# Redesigning a minibinder against a Psychrobacillus Rhs protein

Target, from the type IV secretion protein Rhs of Psychrobacillus: MNKLKNAIQNNTFNVDELSEIRKEMADLGITKVYDEALIKIDFGKYLRGLMGDPPSAMINPHAHHILFKKGLGQKQQELVREGQEILRRYGVDPIIGVENLVWAPNAVTGQHSLDALKEVVARLRAIEAIDGDFDDIVETLNDLGDIASTR

Starting binder, 64 residues: MVTLEDVRRAYEEFQRSGSSETMRATAAALARYQDQAEAAGRPYDEDLDPIASDFVFLLLRRLR

The predicted pose of the binder on its target:
């Protein structure tokens, strides 16, 4: 079993520790390698350890990234990168931060659509455009997460 | 040109020594390997993943 995957998804390291090591990865020039390793963890197990079980009534729940952790194709990946940079500037880790994670029913087409991604990024851009703060980012993620979790 | 074997060898030296020099050599090898793959139109290489994951894990443990 992959030791990194096991340690992270069992909450052996908290988000602050993971964010700190990412700064070291940036100094070493390998943040892409680091992020690619992290997106492969079992986010269902990770989220259960941090937030408890999903709602009992939810059909086939999974841990869902409100802003996708990775885009399907180049167009989506450019939007994902932009949105992730906004989240990082506001102090939200887009991969492991619970502010960007929600329990959602089993994956449906609309959850990974280009239109859904455009809406999330547009909402994040709007907050940055008015010099919003961390609380504004979290509030908008909560709103988008409520939409994703009631599908 | 950096090969996957070069990356593995650098990582094995870091595992043995734990030194900052071998840590940076491993990171440089990882970065160069990934840069080569991207230049050739190959984004993330899954063969790199076991080495990258182990390296990141050892760095995480050093925070503790």
């Amino acid at each position: 079993m992959n030791k990194l995957k096991n340690a992270i998804q069992n909450n052996t390291f908290n988000v602050d520790e993971l964010s700190e090591i990412r700064k070291e990865m940036a100094d070493l020039g390998i943040t892409k390698v680091y992020d690619e390793a992290l997106i492969k963890i079992d986010f269902g197990k990770y989220l259960r350890g941090l937030m408890g079980d999903p709602p009992s009534a939810m059909i086939n729940p999974h841990a869902h990234h409100i802003l996708f952790k990775k885009g399907l194709g180049q167009k989506q990946q450019e939007l994902v990168r932009e949105g992730q940079e906004i989240l990082r500037r506001y102090g939200v880790d887009p991969i492991i931060g619970v502010e960007n994670l929600v329990w959602a029913p089993n994956a449906v087409t609309g959850q990974h659509s280009l239109d859904a991604l455009k809406e999330v990024v547009a909402r994040l851009r709007a907050i940055e455009a008015i010099d919003g703060d961390f609380d504004d980012i979290v509030e908008t993620l909560n709103d988008l997460g409520d939409i994703a979790s009631t599908r | 040109m950096v090969t996957l074997e070069d990356v593995r060898r650098a990582y094995e030296e870091f595992q043995r020594s734990g030194s900052s020099e071998t840590m940076r050599a491993t990171a440089a090898a990882l970065a160069r390997y990934q840069d080569q793959a991207e230049a050739a139109g190959r984004p993330y290489d899954e063969d790199l993943d076991p080495i990258a994951s182990d390296f990141v894990f050892l760095l995480l443990r050093r925070l503790r």

The target's mostly helical site combines nonpolar residues, including L4, F13, I21, M25, L28, I30, V33 and Y34, with charged ones such as E17, K32, E36 and K40. The binder meets it mainly through helices 2 and 3.

All structures here are computed, and all outcomes are predictions from the modelled interface rather than measurements. Each round makes replacements in the baseline, the best design so far, and only an improvement is carried forward.

## Round 1

Q: Does V56I weaken or strengthen the binder's predicted grip on the target?

A: It strengthens the predicted grip and enters the baseline. Valine lies against the target's L4, M25 and Y34, while isoleucine keeps only L4 and Y34. Its extra carbon may fill this nonpolar spot more snugly, though the contacts alone do not explain the gain.

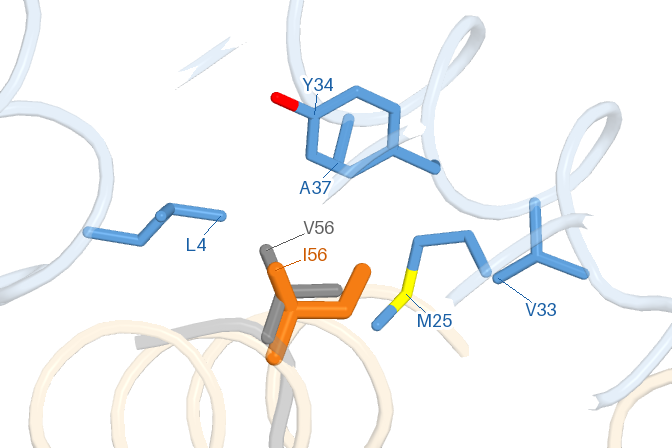
V56I, with the old side chain gray, the new one orange, and target residues L4, M25, V33, Y34 and A37 blue. Dashes in these pictures mark polar contacts in a single prediction; a bond that most other predictions lack is treated as absent in the text.

## Round 2

Q: Could Y44N, S53Y and F57E weaken the interaction?

A: Yes, they are predicted to weaken it. Binder position 44 trades the target's E36 and K40 for a hydrogen bond to K70. Tyrosine at 53 touches more surface but loses serine's hydrogen bond to target N2. Glutamate at 57 gives up target K3 and A7 and sets a charge beside nonpolar L4, a plausible cost.

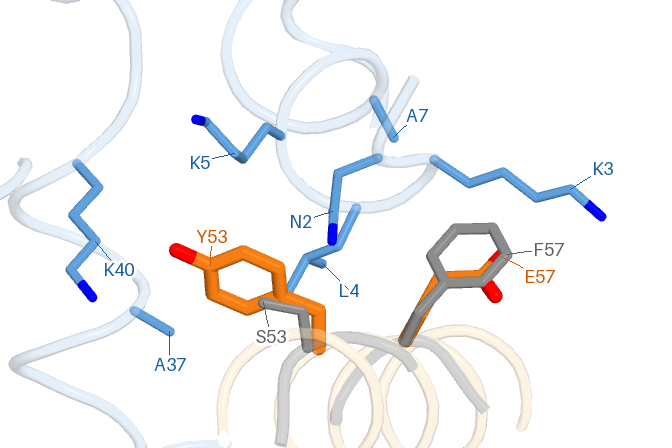
S53Y and F57E near target N2, K3, L4 and A7.

## Round 3

Q: Is predicted binding better after A31T, S53G and R64N, or not?

A: It is not; predicted binding is far worse. Threonine gains a hydrogen bond to the backbone of target G29, but glycine loses the one to N2 and may loosen helix 3. Asparagine at 64 forfeits arginine's salt bridge to target E17 and hydrogen bond to the T12 backbone, and only grazes F13.

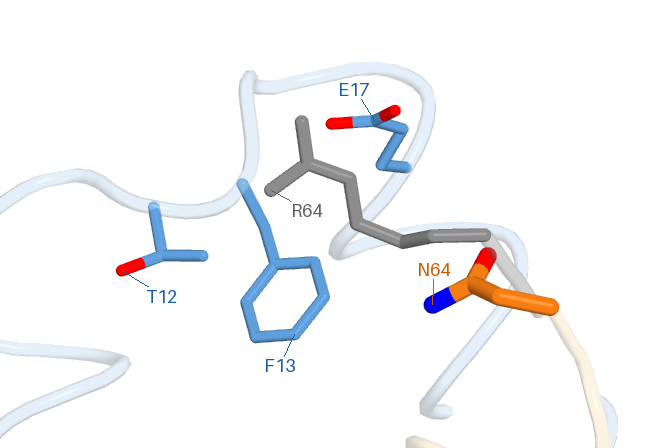
R64N beside target T12, F13 and E17.

## Round 4

Q: Weaker or stronger in the model: the binder with A27S, E38Q and F57E?

A: Much weaker, by prediction. Serine keeps target L28 but loses I30, glutamine reduces the salt bridge with target K32 to a hydrogen bond, and glutamate loses target A7. Both nonpolar packing and charge pairing seem to suffer, and their shares cannot be separated.

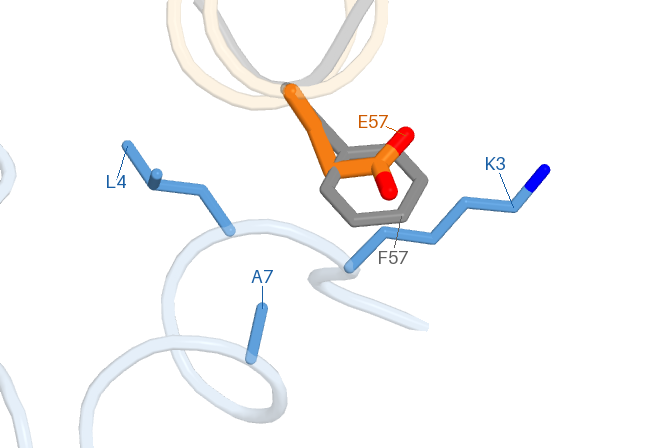
F57E beside target K3, L4 and A7.

## Round 5

Q: In which direction do A27F, A31S and L60M shift predicted affinity?

A: Downward; predicted affinity drops sharply. In the baseline, binder A27 rests on target L28 and I30, binder A31 skims G29 and I30, and binder L60 meets F13 and I21. The variant cannot be placed reliably on the target, so its contacts offer no explanation.

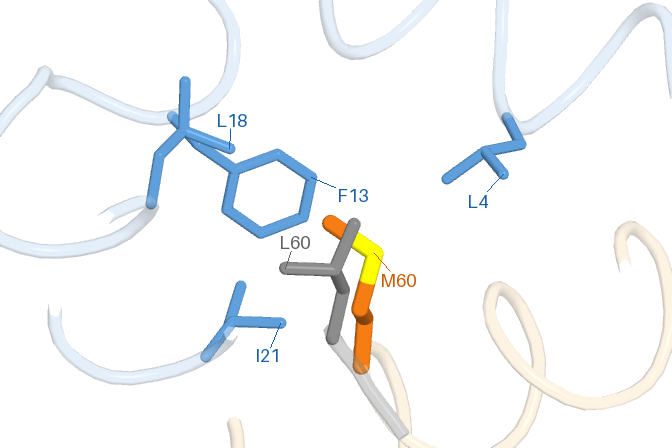
L60M with target L4, F13, L18 and I21.

## Round 6

Q: Are D49N and S53K predicted to strengthen or weaken binding?

A: They are predicted to weaken it. Aspartate lies against target K40, whereas asparagine finds no lasting partner. Lysine touches target N2 and L4 without serine's hydrogen bond to N2. Both replacements also make the binder more positive, which may be unwelcome near the target's K40.

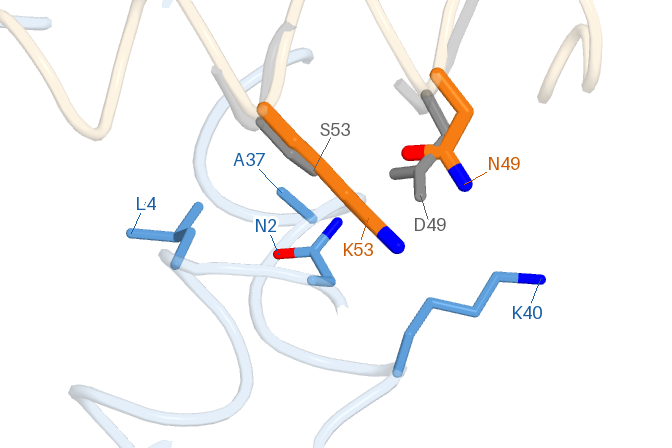
S53K and D49N near target N2, L4, A37 and K40.

## Round 7

Q: Does F57M loosen or tighten the modelled grip?

A: Neither; the modelled grip is essentially unchanged, and the baseline keeps F57. Methionine retains target L4 and A7 and exchanges K3 for F13. A flexible nonpolar chain can apparently stand in for the ring here.

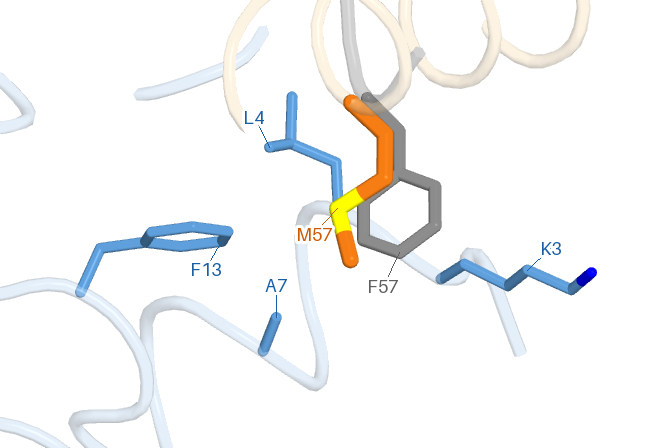
F57M among target K3, L4, A7 and F13.

## Round 8

Q: Could L30M, F57E and R64N weaken the interaction?

A: Yes, a weaker interaction is expected. Binder position 30 only brushes target I30 and V33 either way. Glutamate again loses target A7, and asparagine loses the bonds to T12 and E17. These repeated losses are the likelier causes, and a new salt bridge from binder D49 to target K40 does not rescue the design.

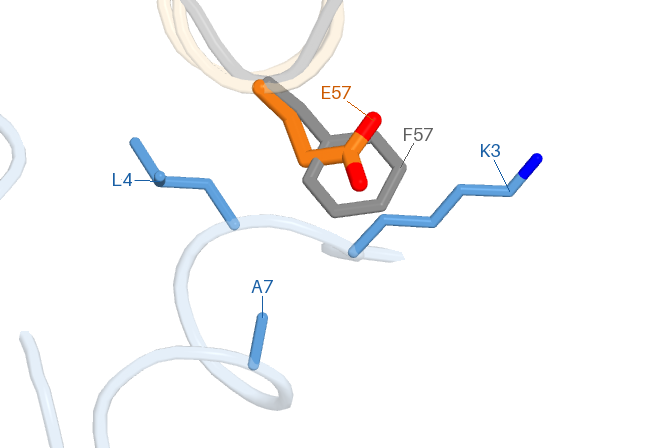
F57E with target K3, L4 and A7.

## Round 9

Q: Is computed binding better after Q15V and D49E, or not?

A: Yes, computed binding is better, and both join the baseline. Binder position 15, in helix 1, has no lasting target contact before or after. At 49, the longer glutamate leaves target K40 and hydrogen-bonds to N2. Binder Y44 also leaves K40 and gains a hydrogen bond to target E36. The new bonds may help, but an indirect effect of valine remains possible.

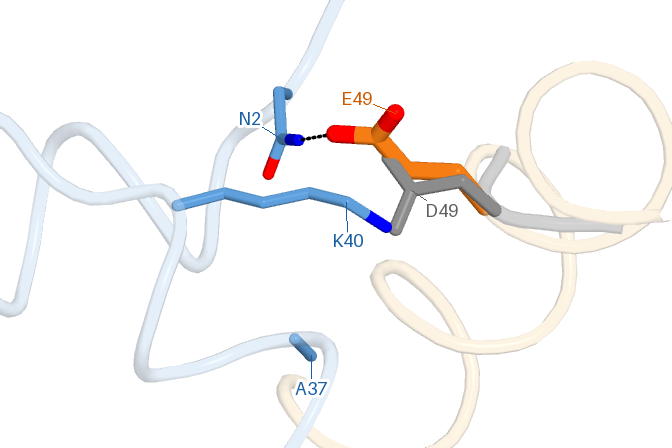
D49E near target N2, A37 and K40.

## Round 10

Q: Weaker or stronger by prediction: the binder with D45Y, L59F and L63M?

A: Stronger in the model, and all three enter the baseline. Tyrosine exchanges aspartate's salt bridge with target K40 for packing across V33, E36, A37 and K40. Leucine at 59 meets only target M25, while phenylalanine also covers I21, E24 and L28. Methionine at 63 keeps target E17 and I21. Binder Q34 also gains a hydrogen bond to the backbone of target V33. The broad rings probably supply much of the gain.

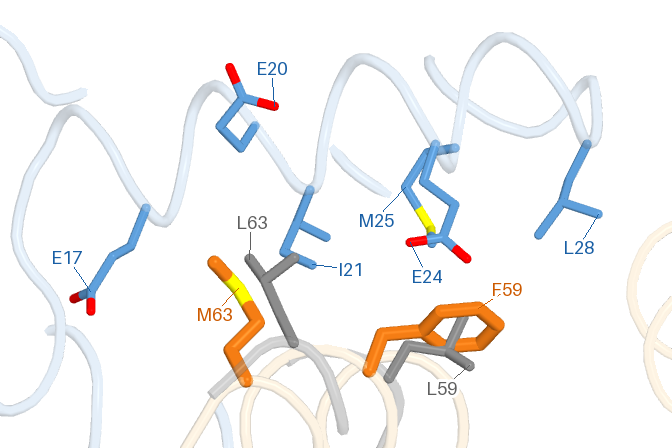
L59F and L63M along target E17, I21, E24, M25 and L28.

## Round 11

Q: Which way do I56W and M63L move expected affinity?

A: Downward; expected affinity falls steeply. Leucine at 63 keeps target E17 and I21. Tryptophan adds target M25 and V33 to L4 and Y34, but binder F59 loses target L28. The bulky ring may disturb neighboring packing: touching more residues need not mean fitting better.

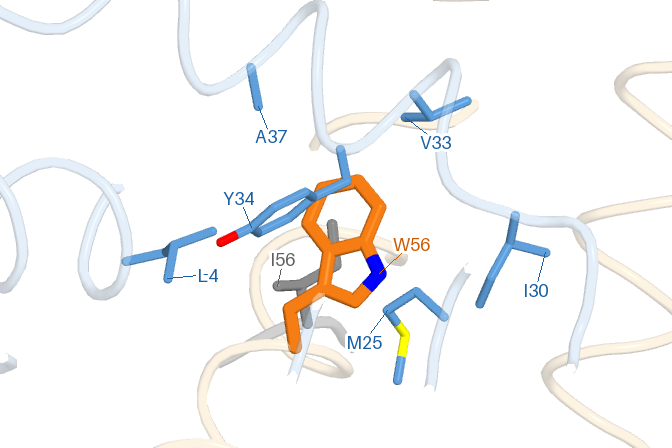
I56W among target L4, M25, V33 and Y34.

## Round 12

Q: Is the variant with F59M and L60S predicted to bind more strongly or more weakly?

A: It is predicted to bind far more weakly. Methionine retains only target M25 from the ring's broad footprint. Serine still meets target F13 and I21 but loses L18, and a small polar group probably suits that greasy patch poorly. Added contacts from binder I56 and M63 do not compensate.

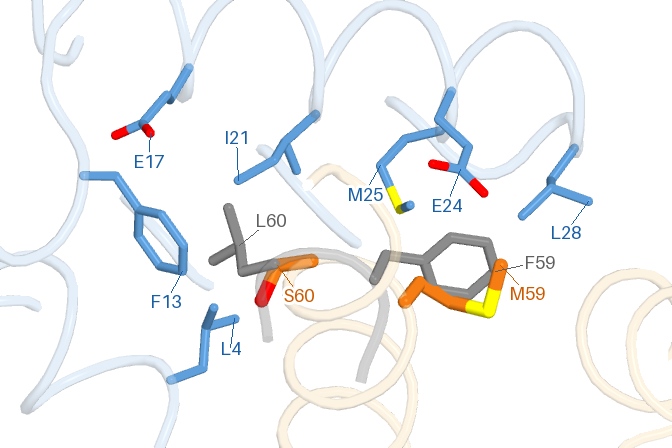
F59M and L60S near target F13, I21, E24, M25 and L28.

## Round 13

Q: Would you expect A27Q and Y45I to weaken or strengthen the grip?

A: They greatly weaken the predicted grip. Glutamine hydrogen-bonds to the backbone of target L28 but loses I30. Isoleucine picks up target K32 while abandoning A37 and K40. Binder Q34 also loses its hold on target K32 and V33. The disrupted packing seems to outweigh a new salt bridge from binder E49 to target K40.

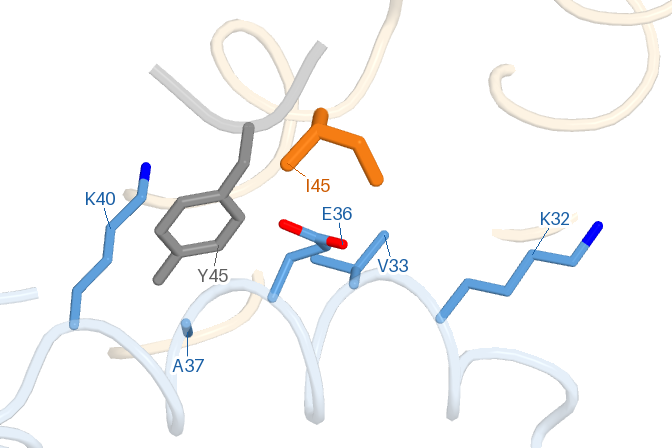
Y45I beside target K32, V33, E36, A37 and K40.

## Round 14

Q: Could A31T, Y45W and E49A weaken the interaction?

A: Unlikely; it is predicted to stay similar, and the baseline stands. Tryptophan covers the same target residues as tyrosine, suggesting that either ring serves. Alanine loses the hydrogen bond to target N2, but binder S53 now makes one, and threonine bonds to the backbone of target G29. Gains and losses may cancel.

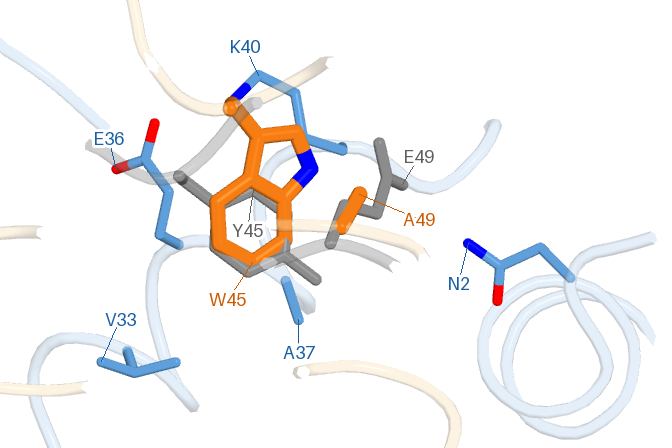
Y45W and E49A with target N2, V33, E36, A37 and K40.

## Round 15

Q: Is modelled binding better after M23N, E49Q and F55Q, or not?

A: No, modelled binding is much worse. In the baseline, binder M23 grazes target L28, binder E49 bonds to N2, and binder F55 rests on I30. No dependable arrangement emerges for the variant, so blaming the loss of nonpolar side chains is only a guess.

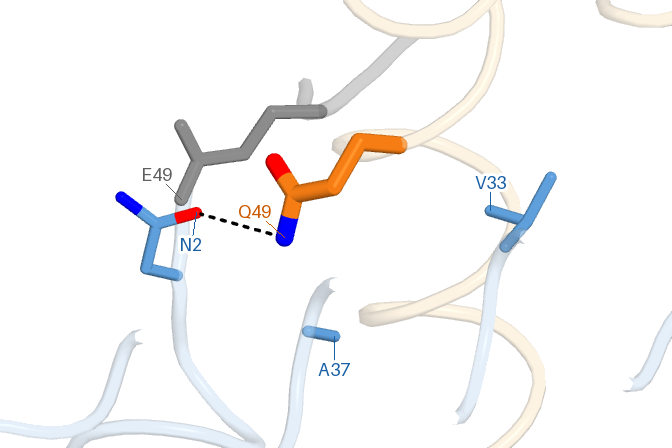
E49Q near target N2, V33 and A37.

## Round 16

Q: Weaker or stronger, as computed: the binder with F59N?

A: Weaker, by prediction. Asparagine keeps target M25 but loses I21, E24 and L28. This lone replacement isolates binder position 59 and supports the inference that a broad nonpolar face suits this stretch of target helix.

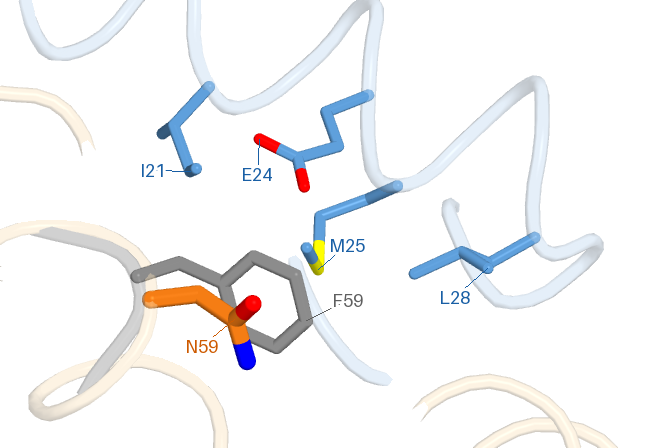
F59N beside target I21, E24, M25 and L28.

## Round 17

Q: In which direction do Q34M and A52K shift computed affinity?

A: Downward; computed affinity drops a long way. Binder Q34 lies against target K32 and V33 and bonds to the V33 backbone, while binder A52 just brushes V33. Methionine's side chain cannot donate that bond, and lysine adds bulk and charge. The variant's placement is too uncertain to confirm either explanation.

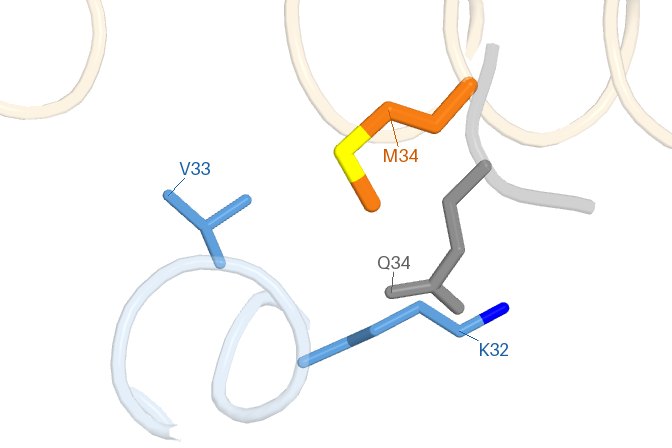
Q34M beside target K32 and V33.

## Round 18

Q: Is A27W predicted to strengthen or weaken binding?

A: It is predicted to weaken it severely. Tryptophan reaches target I21 and M25 as well as alanine's partners, L28 and I30. However, binder L30 loses target I30, and binder Q34 shifts its hydrogen bond from the backbone of target V33 to that of G29. The ring seems to push helix 2 out of a fit that alanine allows.

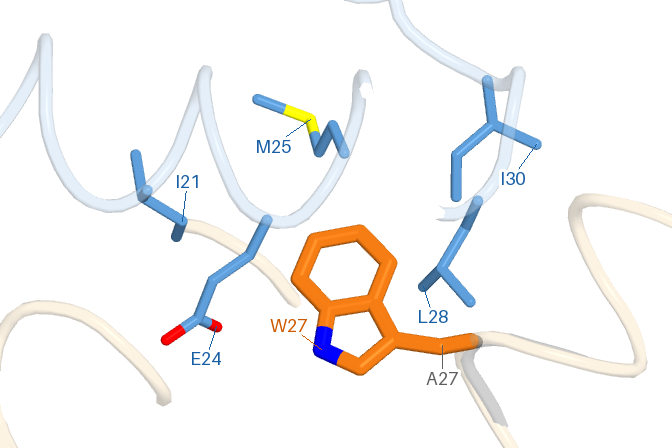
A27W near target I21, M25, L28 and I30, with the old binder laid onto the new pose.

## Round 19

Q: Does L60P weaken or strengthen the computed grip?

A: It greatly weakens the computed grip. Leucine nestles against target F13, L18 and I21, whereas proline merely skims E24. Proline also lacks the backbone hydrogen that a helix needs, so distortion of helix 3 probably compounds the lost packing.

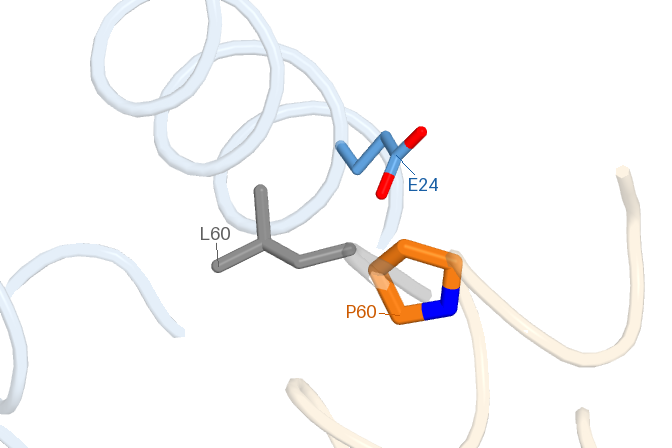
L60P near target E24, with the old binder superimposed on the new pose.

## The resulting design

The best design is the baseline from round 10: MVTLEDVRRAYEEFVRSGSSETMRATAAALARYQDQAEAAGRPYYEDLEPIASDFIFLFLRRMR

It carries Q15V, D45Y, D49E, V56I, L59F and L63M. It is predicted to bind far better than the starting design, and its interface is modelled with confidence.

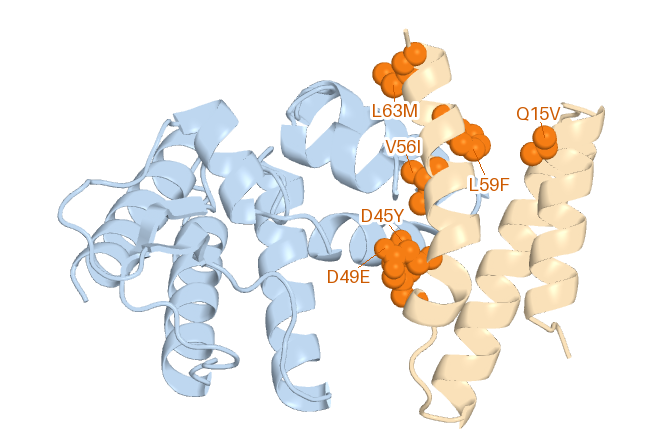
The final complex, with the target pale blue, the binder pale orange, and side chains that differ from the start as orange spheres.

## What this target wants from a binder

The predictions favor a nonpolar face on binder helix 3, with each side chain sized to its spot. Isoleucine at 56 suits target L4 and Y34, phenylalanine at 59 spans target I21, E24, M25 and L28, and leucine at 60 covers target F13, L18 and I21. Binder position 45 appears to want an aromatic ring, tyrosine or tryptophan, while 57 accepts phenylalanine or methionine. On helix 2, small alanine at 27 is favored against target L28 and I30.

Around this core, the favored design pairs binder R64 with target E17 and the T12 backbone, binder R62 with target E24, binder E38 with target K32, and binder Q34 with the backbone of target V33. None of these links is tested alone. The bond from binder E49 to target N2 appears replaceable.

The predictions argue most directly against tryptophan at binder position 27, asparagine at 59 and proline at 60. Combined replacements also caution against tryptophan at 56, glutamate at 57, serine at 60, asparagine at 64, and exchanging the serine at 53 for glycine, lysine or tyrosine. Added bulk is favored only where it seems to extend the packing while leaving the surrounding fit largely intact.